# Recognition of a Fic protein by a nanobody

The target is a Fic family protein from Eubacteriales, possibly a single domain of it. Its binding site combines largely nonpolar helical surfaces with loops whose backbone is open to hydrogen bonding.

Target sequence: MLTVLLNTVNEEVTFEYWCKFNEYIARNEALEWGKLRTGTVGISGTNYVPPVPEKEKTIEELKNILSSTSSSATDKALEAFTWGARGQFFWDGNKRTSLLLANKILVSSGAGIMTITDKYMEQFNSLLLEYYNTGESRELKQFLCDNAILGLTI

Starting nanobody: QVQLVESGGGLVQAGGSLRLSCAASGRPFILYFMGWFRQAPGKEREFVAVVLDINDFTDYAHSVKGRFTISRDNAKNTVYLQMNSLKPEDTAVYYCAVRDLLDLGGSWGYWGQGTQVTVSS

Predicted starting complex, target first:
């Protein structure tokens, strides 16, 4: 079953659904998977240390991203990706889990697909590192919006 | 691990039709393109057609647009290439491939063995 999570659930993304993304992505590749980490992680290339997540706060942050009435689906997807990537909520697979969350938002609204081709990886990694260091997501989001979203009509 | 097995190639006269199949097995992919490439003798491998795994998005090389149709059967983990109005220039080894879209910076990393299509005048 190659596409289970994106095709099999018509309901809104929930905290449990998001954790299930990580379970599928990181199963057997991390200390634990499919649940918030309980210890410290680092991020390669930066001295930034993301705080250990707290469940109630994380649930609220996810809800706030998804329920925004002033944001387009694209803006929500970019926010979800950058939030998940810097928050490092799981033991491993955080970028892929965040990318999957962003893509669920985009696909559900017919707004496109987010991915990075090899040609853009050097720029992406540089901007991601700056974002990790500073917490300022605007340049990374603009880059992703300009270069990483393939348009789709669903 | 991941295996892609093509079938349905053969010899056909110009103007005829063939249907290629590619069955996928092994590691599950969550968000991916599945597509067809071809390589004629003495030429570089070239893109033919692609389909996204989760909806009806497709794209085609200009040279085959309107003649070839890519489709998929998710229950069988199989993608198809319906090739109509075949021309001698379509003669090539046709390869099935997968690109994992969650692998940032990734390329077409999984390939089948290929199936020969020969179109005679």
């Amino acid at each position: 079953m190659l596409t289970v999570l994106l095709n099999t659930v018509n309901e809104e993304v929930t905290f449990e659904y998001w954790c299930k993304f990580n379970e599928y992505i990181a199963r057997n590749e991390a200390l634990e998977w499919g649940k918030l980490r309980t210890g410290t992680v680092g991020i390669s290339g930066t001295n930034y240390v993301p705080p250990v997540p707290e469940k109630e706060k994380t649930i609220e942050e996810l809800k706030n991203i998804l329920s925004s009435t002033s944001s387009s689906a694209t803006d929500k997807a970019l926010e979800a990706f950058t939030w998940g990537a810097r928050g490092q909520f799981f033991w491993d697979g955080n970028k892929r889990t965040s990318l999957l969350l962003a893509n669920k938002i985009l696909v559900s609204s017919g707004a496109g697909i987010m991915t990075i081709t090899d040609k853009y990886m050097e720029q992406f990694n540089s901007l991601l590192l700056e974002y990790y260091n500073t917490g300022e997501s605007r340049e990374l989001k603009q880059f992703l919006c300009d270069n990483a979203i393939l348009g789709l009509t669903i | 691990q991941v295996q892609l097995v093509e079938s349905g190639g053969g010899l056909v006269q110009a103007g005829g039709s063939l249907r290629l199949s590619c069955a996928a097995s092994g590691r599950p992919f969550i968000l991916y393109f599945m597509g067809w490439f071809r390589q004629a003798p003495g030429k570089e491998r070239e893109f033919v057609a692609v389909v996204l795994d989760i909806n009806d998005f497709t794209d085609y090389a200009h040279s085959v647009k309107g003649r070839f149709t890519i489709s998929r059967d998710n229950a069988k983990n199989t993608v198809y290439l319906q090739m109509n109005s075949l021309k001698p220039e379509d003669t090539a080894v046709y390869y099935c491939a997968v690109r994992d879209l969650l692998d940032l910076g990734g390329s077409w990393g999984y390939w089948g063995q290929g199936t020969q299509v020969t179109v005679s005048s």

The site includes target L6, L99, L100, V107, M121 and F124 in helices, and G112 to T117 in a loop. All structures and outcomes here are predictions, untested by experiment. Each mutant is made from and compared with the reference, the best design so far.

## F29->Y + I30->V + Y32->R

In the binder's CDR1, F29 grazes target L2 and T3, I30 rests on target L100, and Y32 meets target L2. Together the swaps are expected to reduce affinity. No reliable binding pose emerges, so contacts cannot show which is responsible.

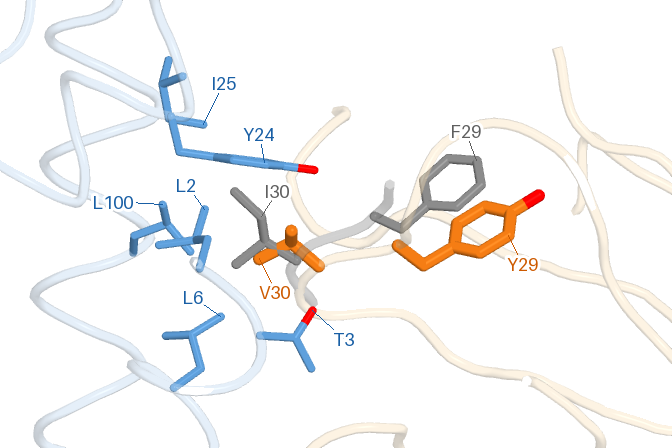
I30->V and F29->Y, with old side chains gray and new ones orange, near target L2, T3 and L100 in blue. Only one of the repeated predictions is pictured each time, with dashes for its possible hydrogen bonds; the description keeps to bonds found in a majority of the models.

## I30->D + L31->T

Binder I30 covers target L100, while L31 lies against target L6, N103 and I113. This mutant is expected to be a much weaker binder and cannot be placed with confidence. A carboxylate and a small polar group probably suit this greasy patch poorly.

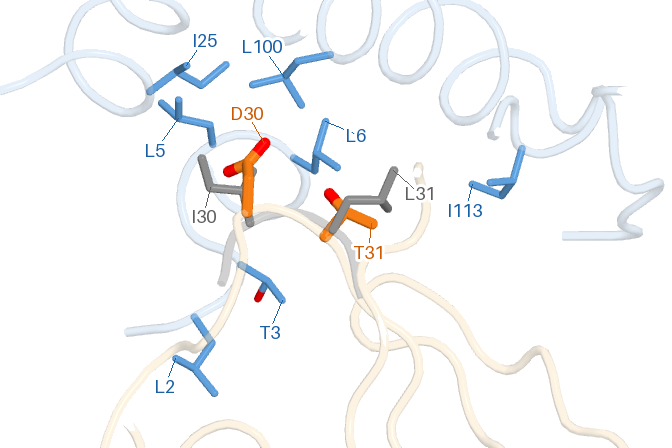
I30->D and L31->T laid onto the reference pose, near target L6, L100 and I113.

## F33->L + D53->N

Binder F33 only brushes target L150, as D53 does target T3. Affinity is expected to stay about the same, and the reference is kept. L33 now skims target I113, N53 skims target N7, and binder L102 gains target I25. Such marginal positions may have little to gain or lose.

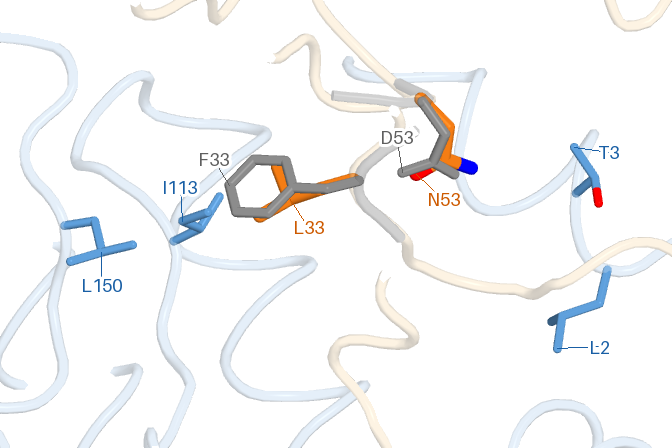
D53->N and F33->L beside target T3, I113 and L150.

## L101->I + L102->R

In CDR3, L101 touches target T115 and forms a backbone hydrogen bond to it, while L102 sits on target L99 and L100. The pair of swaps is expected to hurt badly. With no dependable pose, a plausible cause is the cost of pressing charged arginine against leucines.

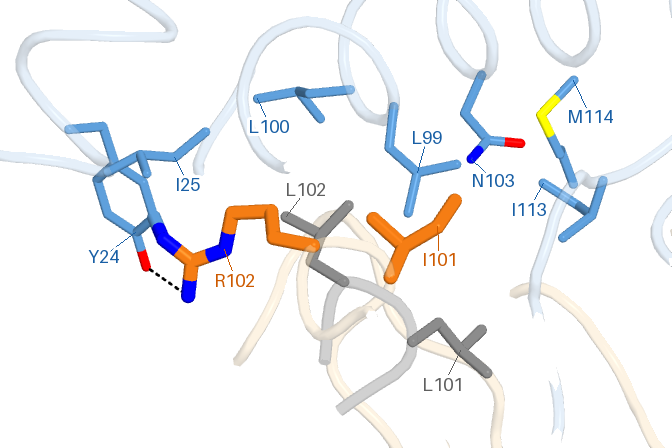
L102->R and L101->I near target L99, L100 and I113.

## L52->W + R99->K + L101->T

Binder L52 leans on target I113, R99 lightly touches target I116 and T117, and L101 engages target T115. These swaps are expected to reduce affinity sharply, leaving the pose uncertain. Tryptophan may crowd the site, or threonine may offer too little nonpolar surface.

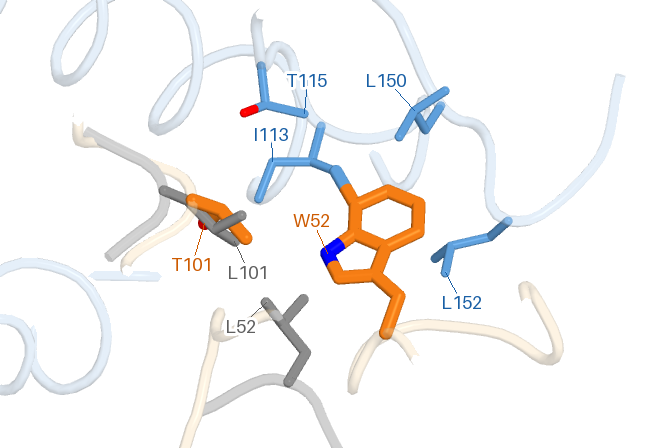
L101->T and L52->W beside target I113, T115 and L150.

## F29->P + L101->V

Binder F29 lies at the edge of target L2 and T3, and L101 contacts target T115. The result is expected to be a weaker binder. The pose shifts and P29 has no lasting contact, though V101 keeps the backbone hydrogen bond and meets target I113. Proline may distort CDR1, but its effect is not isolated.

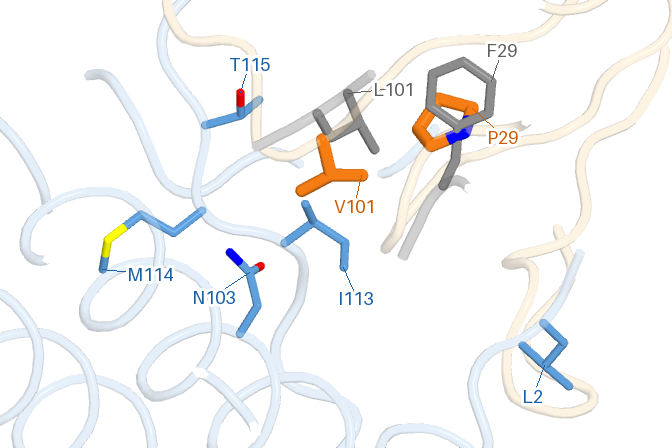
L101->V and F29->P with target L2, I113 and T115.

## F29->Y + L52->I + R99->N

Of these binder residues, only L52 is firmly seated, on target I113; F29 grazes target L2 and T3, and R99 target I116 and T117. The combination is expected to hurt greatly. No trustworthy pose remains to explain why.

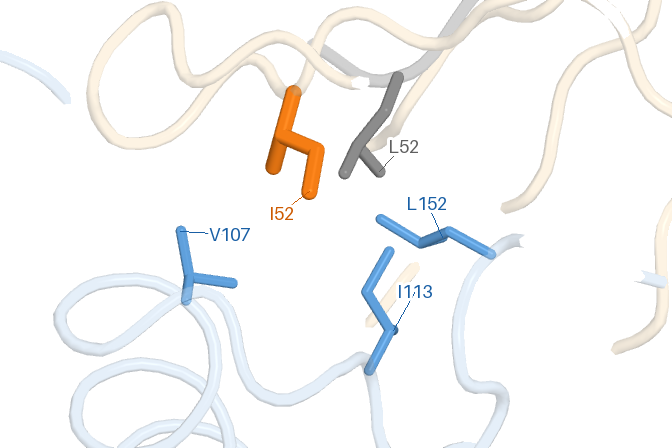
L52->I among target V107, I113 and L152.

## F29->I + L104->I + G105->Y

Binder F29 skims target L2 and T3, L104 nestles among target L99, T115, I116, M121 and F124, and G105 pairs its backbone with that of target I116. This mutant is expected to be a weaker binder, and its placement is unclear. Tyrosine may disfavor a backbone shape that glycine allows, although the other swaps could contribute.

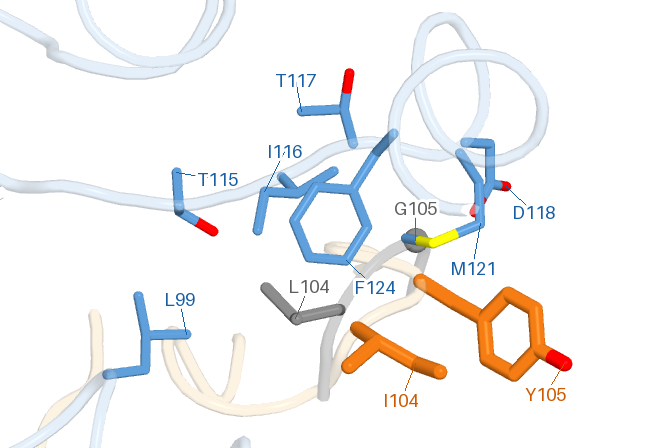
L104->I and G105->Y near target I116, M121 and F124.

## Y32->H + F57->V

Binder Y32 rests against target L2, and F57 in CDR2 against target L152. The swaps are expected neither to help nor to hurt, so they are not kept. H32 has no steady partner, while V57 reaches target L152 and I154. The loss and gain may cancel, or both may matter little.

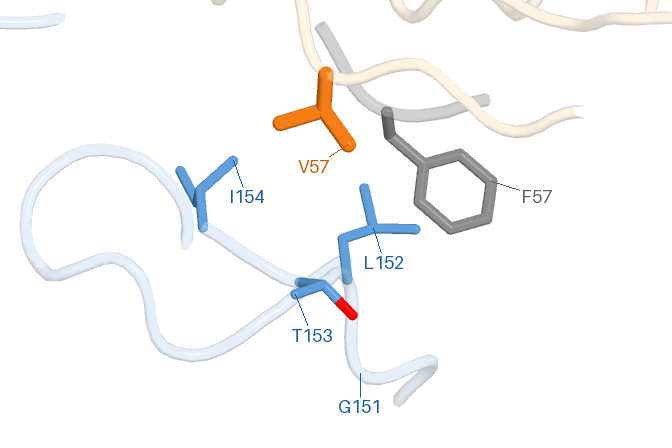
F57->V alongside target G151, L152, T153 and I154.

## L31->Y + Y32->N

Binder L31 fits against target L6, N103 and I113, with Y32 on target L2. Replacing both is expected to reduce affinity greatly. No convincing pose is found, perhaps because tyrosine is too bulky for the space leucine fills.

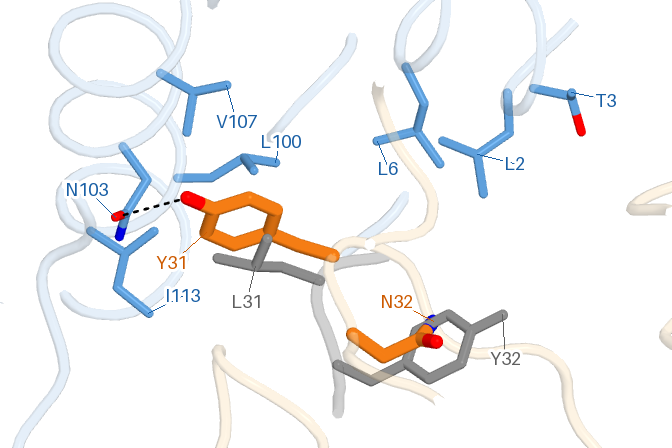
L31->Y and Y32->N near target L2, L6, N103 and I113.

## L101->Y + L102->V

These neighboring binder leucines cover target T115, L99 and L100. The mutant is expected to be a far weaker binder, with no settled pose. A ring at 101 could crowd the target loop, and valine at 102 could fall short of the helix.

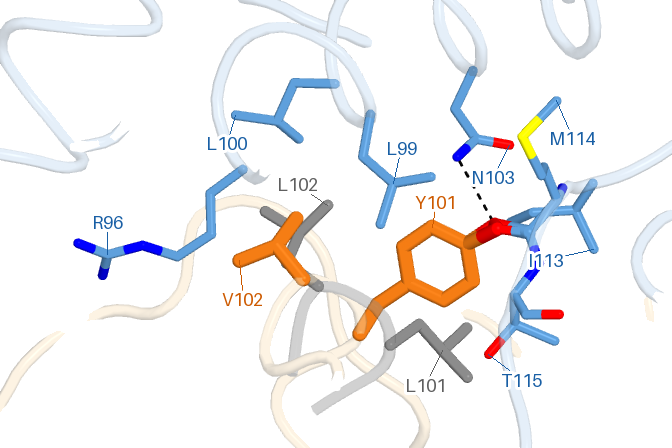
L101->Y and L102->V beside target L99, L100 and T115.

## Y32->W + I54->W + G105->D

Binder Y32 contacts target L2, I54 contacts target V107, and G105 bonds to the backbone of target I116. The swaps are expected to hurt. The pose is unresolved, so added bulk and the loss of glycine both remain possible causes.

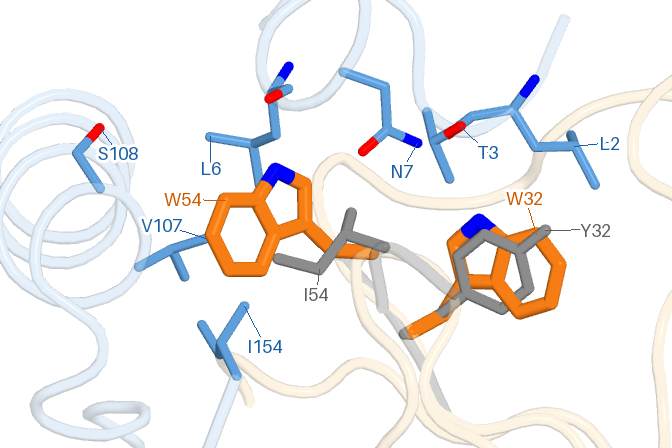
I54->W and Y32->W laid onto the reference pose, near target L2, L6 and V107.

## P28->T + N55->G + L104->I

Binder P28 touches target M1, N55 brushes target L152, and L104 occupies the pocket around target I116 and F124. This mutant is expected to be a stronger binder and becomes the reference. T28 meets target L2, G55 has no stable contact, and I104 stays in the pocket, trading target T115 for K95. Binder R99 gains a hydrogen bond to target T115. A better seated CDR3 may be the reason, but no single swap can take the credit.

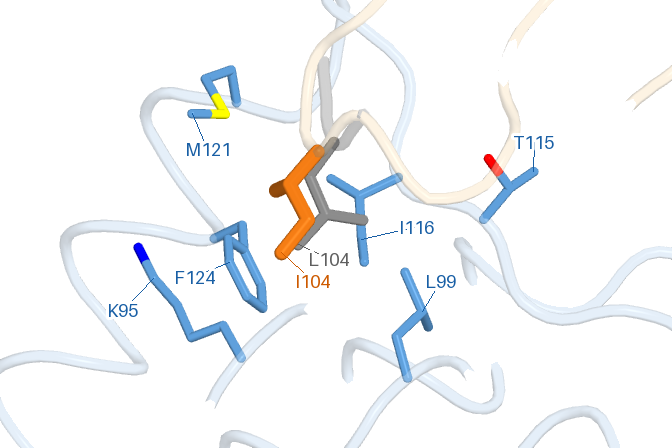
L104->I among target K95, L99, I116, M121 and F124.

## I30->Y + L52->I

In the new reference, I30 contacts target Y24 and L100, and L52 contacts target I113. These swaps are expected to reduce affinity. I52 keeps its partner, but Y30 exchanges target L100 for L2. Binder N77 gains target M1 while I104 loses target L99, suggesting that contacts at the target's N terminus do not repay a looser hold on the helix.

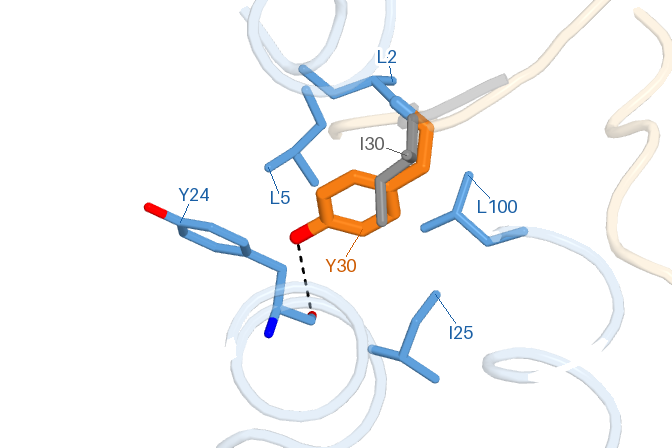
I30->Y near target L2, Y24 and L100.

## F57->L + L101->F + S107->D

Binder F57 lies on target L152, L101 on target I113 and T115, and S107 just reaches target D118. The changes are expected to hurt severely, and no reliable pose results. Phenylalanine may crowd position 101, as suspected for tyrosine, and aspartate may repel target D118.

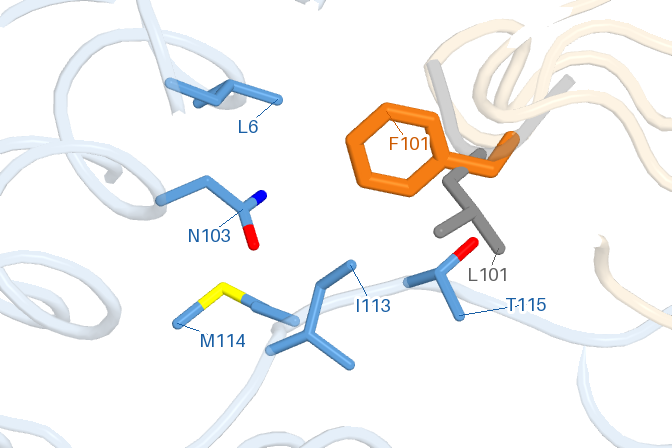
L101->F beside target N103, I113 and T115.

## F33->L + L101->V

In the reference, F33 presses on target L150, and L101 on target I113 and T115. The pair is expected to enhance affinity and is carried forward. L33 only grazes target L150, while V101 keeps target I113 and makes a backbone hydrogen bond to T115. Binder F57 moves from target L152 to G112 and I113, and G105 adds a backbone bond with target D118. Smaller side chains may let the loops settle closer. Each swap appears earlier without a gain, so context seems to matter.

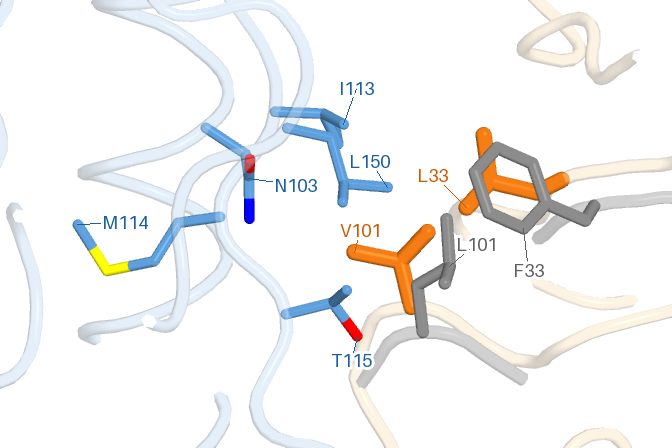
L101->V and F33->L with target I113, T115 and L150.

## F57->H + I104->F + G105->M

Binder F57 spans target G112, I113, L150 and G151, I104 fills its pocket, and G105 bonds to the backbone of target I116 and D118. The mutant is expected to be a much weaker binder. H57 lies on target L152, F104 adds target F81 and R96 but loses M121, and M105 merely brushes target D118 and M121. Binder T58 gains a backbone bond with target T153, yet the lost bonds at 105 and lost packing at 57 probably outweigh such gains.

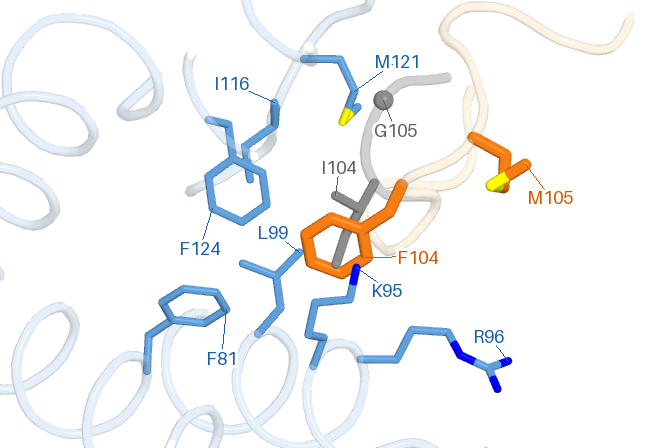
I104->F and G105->M among target F81, R96, I116, M121 and F124.

## P28->T + F33->L + N55->G + L101->V + L104->I

The best design overall carries these swaps and is expected to be a far stronger binder than the starting nanobody, though its predicted interface is only moderately certain.

Final sequence: QVQLVESGGGLVQAGGSLRLSCAASGRTFILYLMGWFRQAPGKEREFVAVVLDIGDFTDYAHSVKGRFTISRDNAKNTVYLQMNSLKPEDTAVYYCAVRDVLDIGGSWGYWGQGTQVTVSS

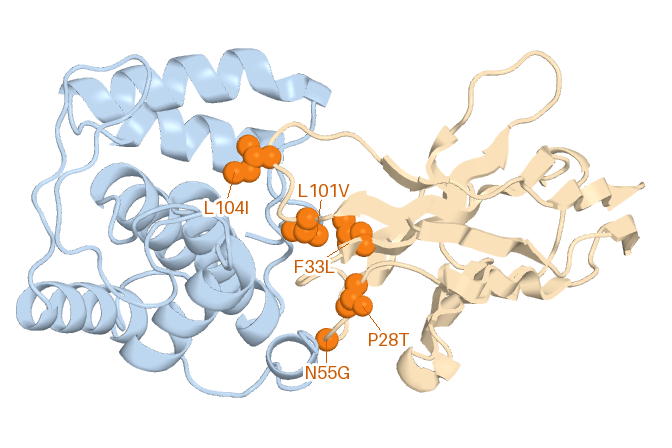
The final complex, with the target pale blue, the binder pale orange and the side chains that differ from the start as orange spheres.

## What this target wants

The predictions favor a CDR3 that combines aliphatic packing with backbone hydrogen bonds. Binder V101 sits on target I113, L102 on target L99 and L100, and I104 in the pocket lined by target I116, M121 and F124. Binder R99, V101, G105 and G106 supply hydrogen bonds along target T115 to D118.

Around this core they favor nonpolar side chains: binder I30 against target Y24, I25 and L100, L31 against target N103, L52 and I54 around target V107, and F57 across the target loops. Binder positions 32, 33, 53 and 57 appear to tolerate some change.

Mutants with charge at binder 30 or 102, large rings at 30, 31, 52, 54, 101 or 104, or any tested replacement of G105 are all expected to be weaker binders. Because every swap comes with others, these are patterns to avoid rather than proven effects of single residues.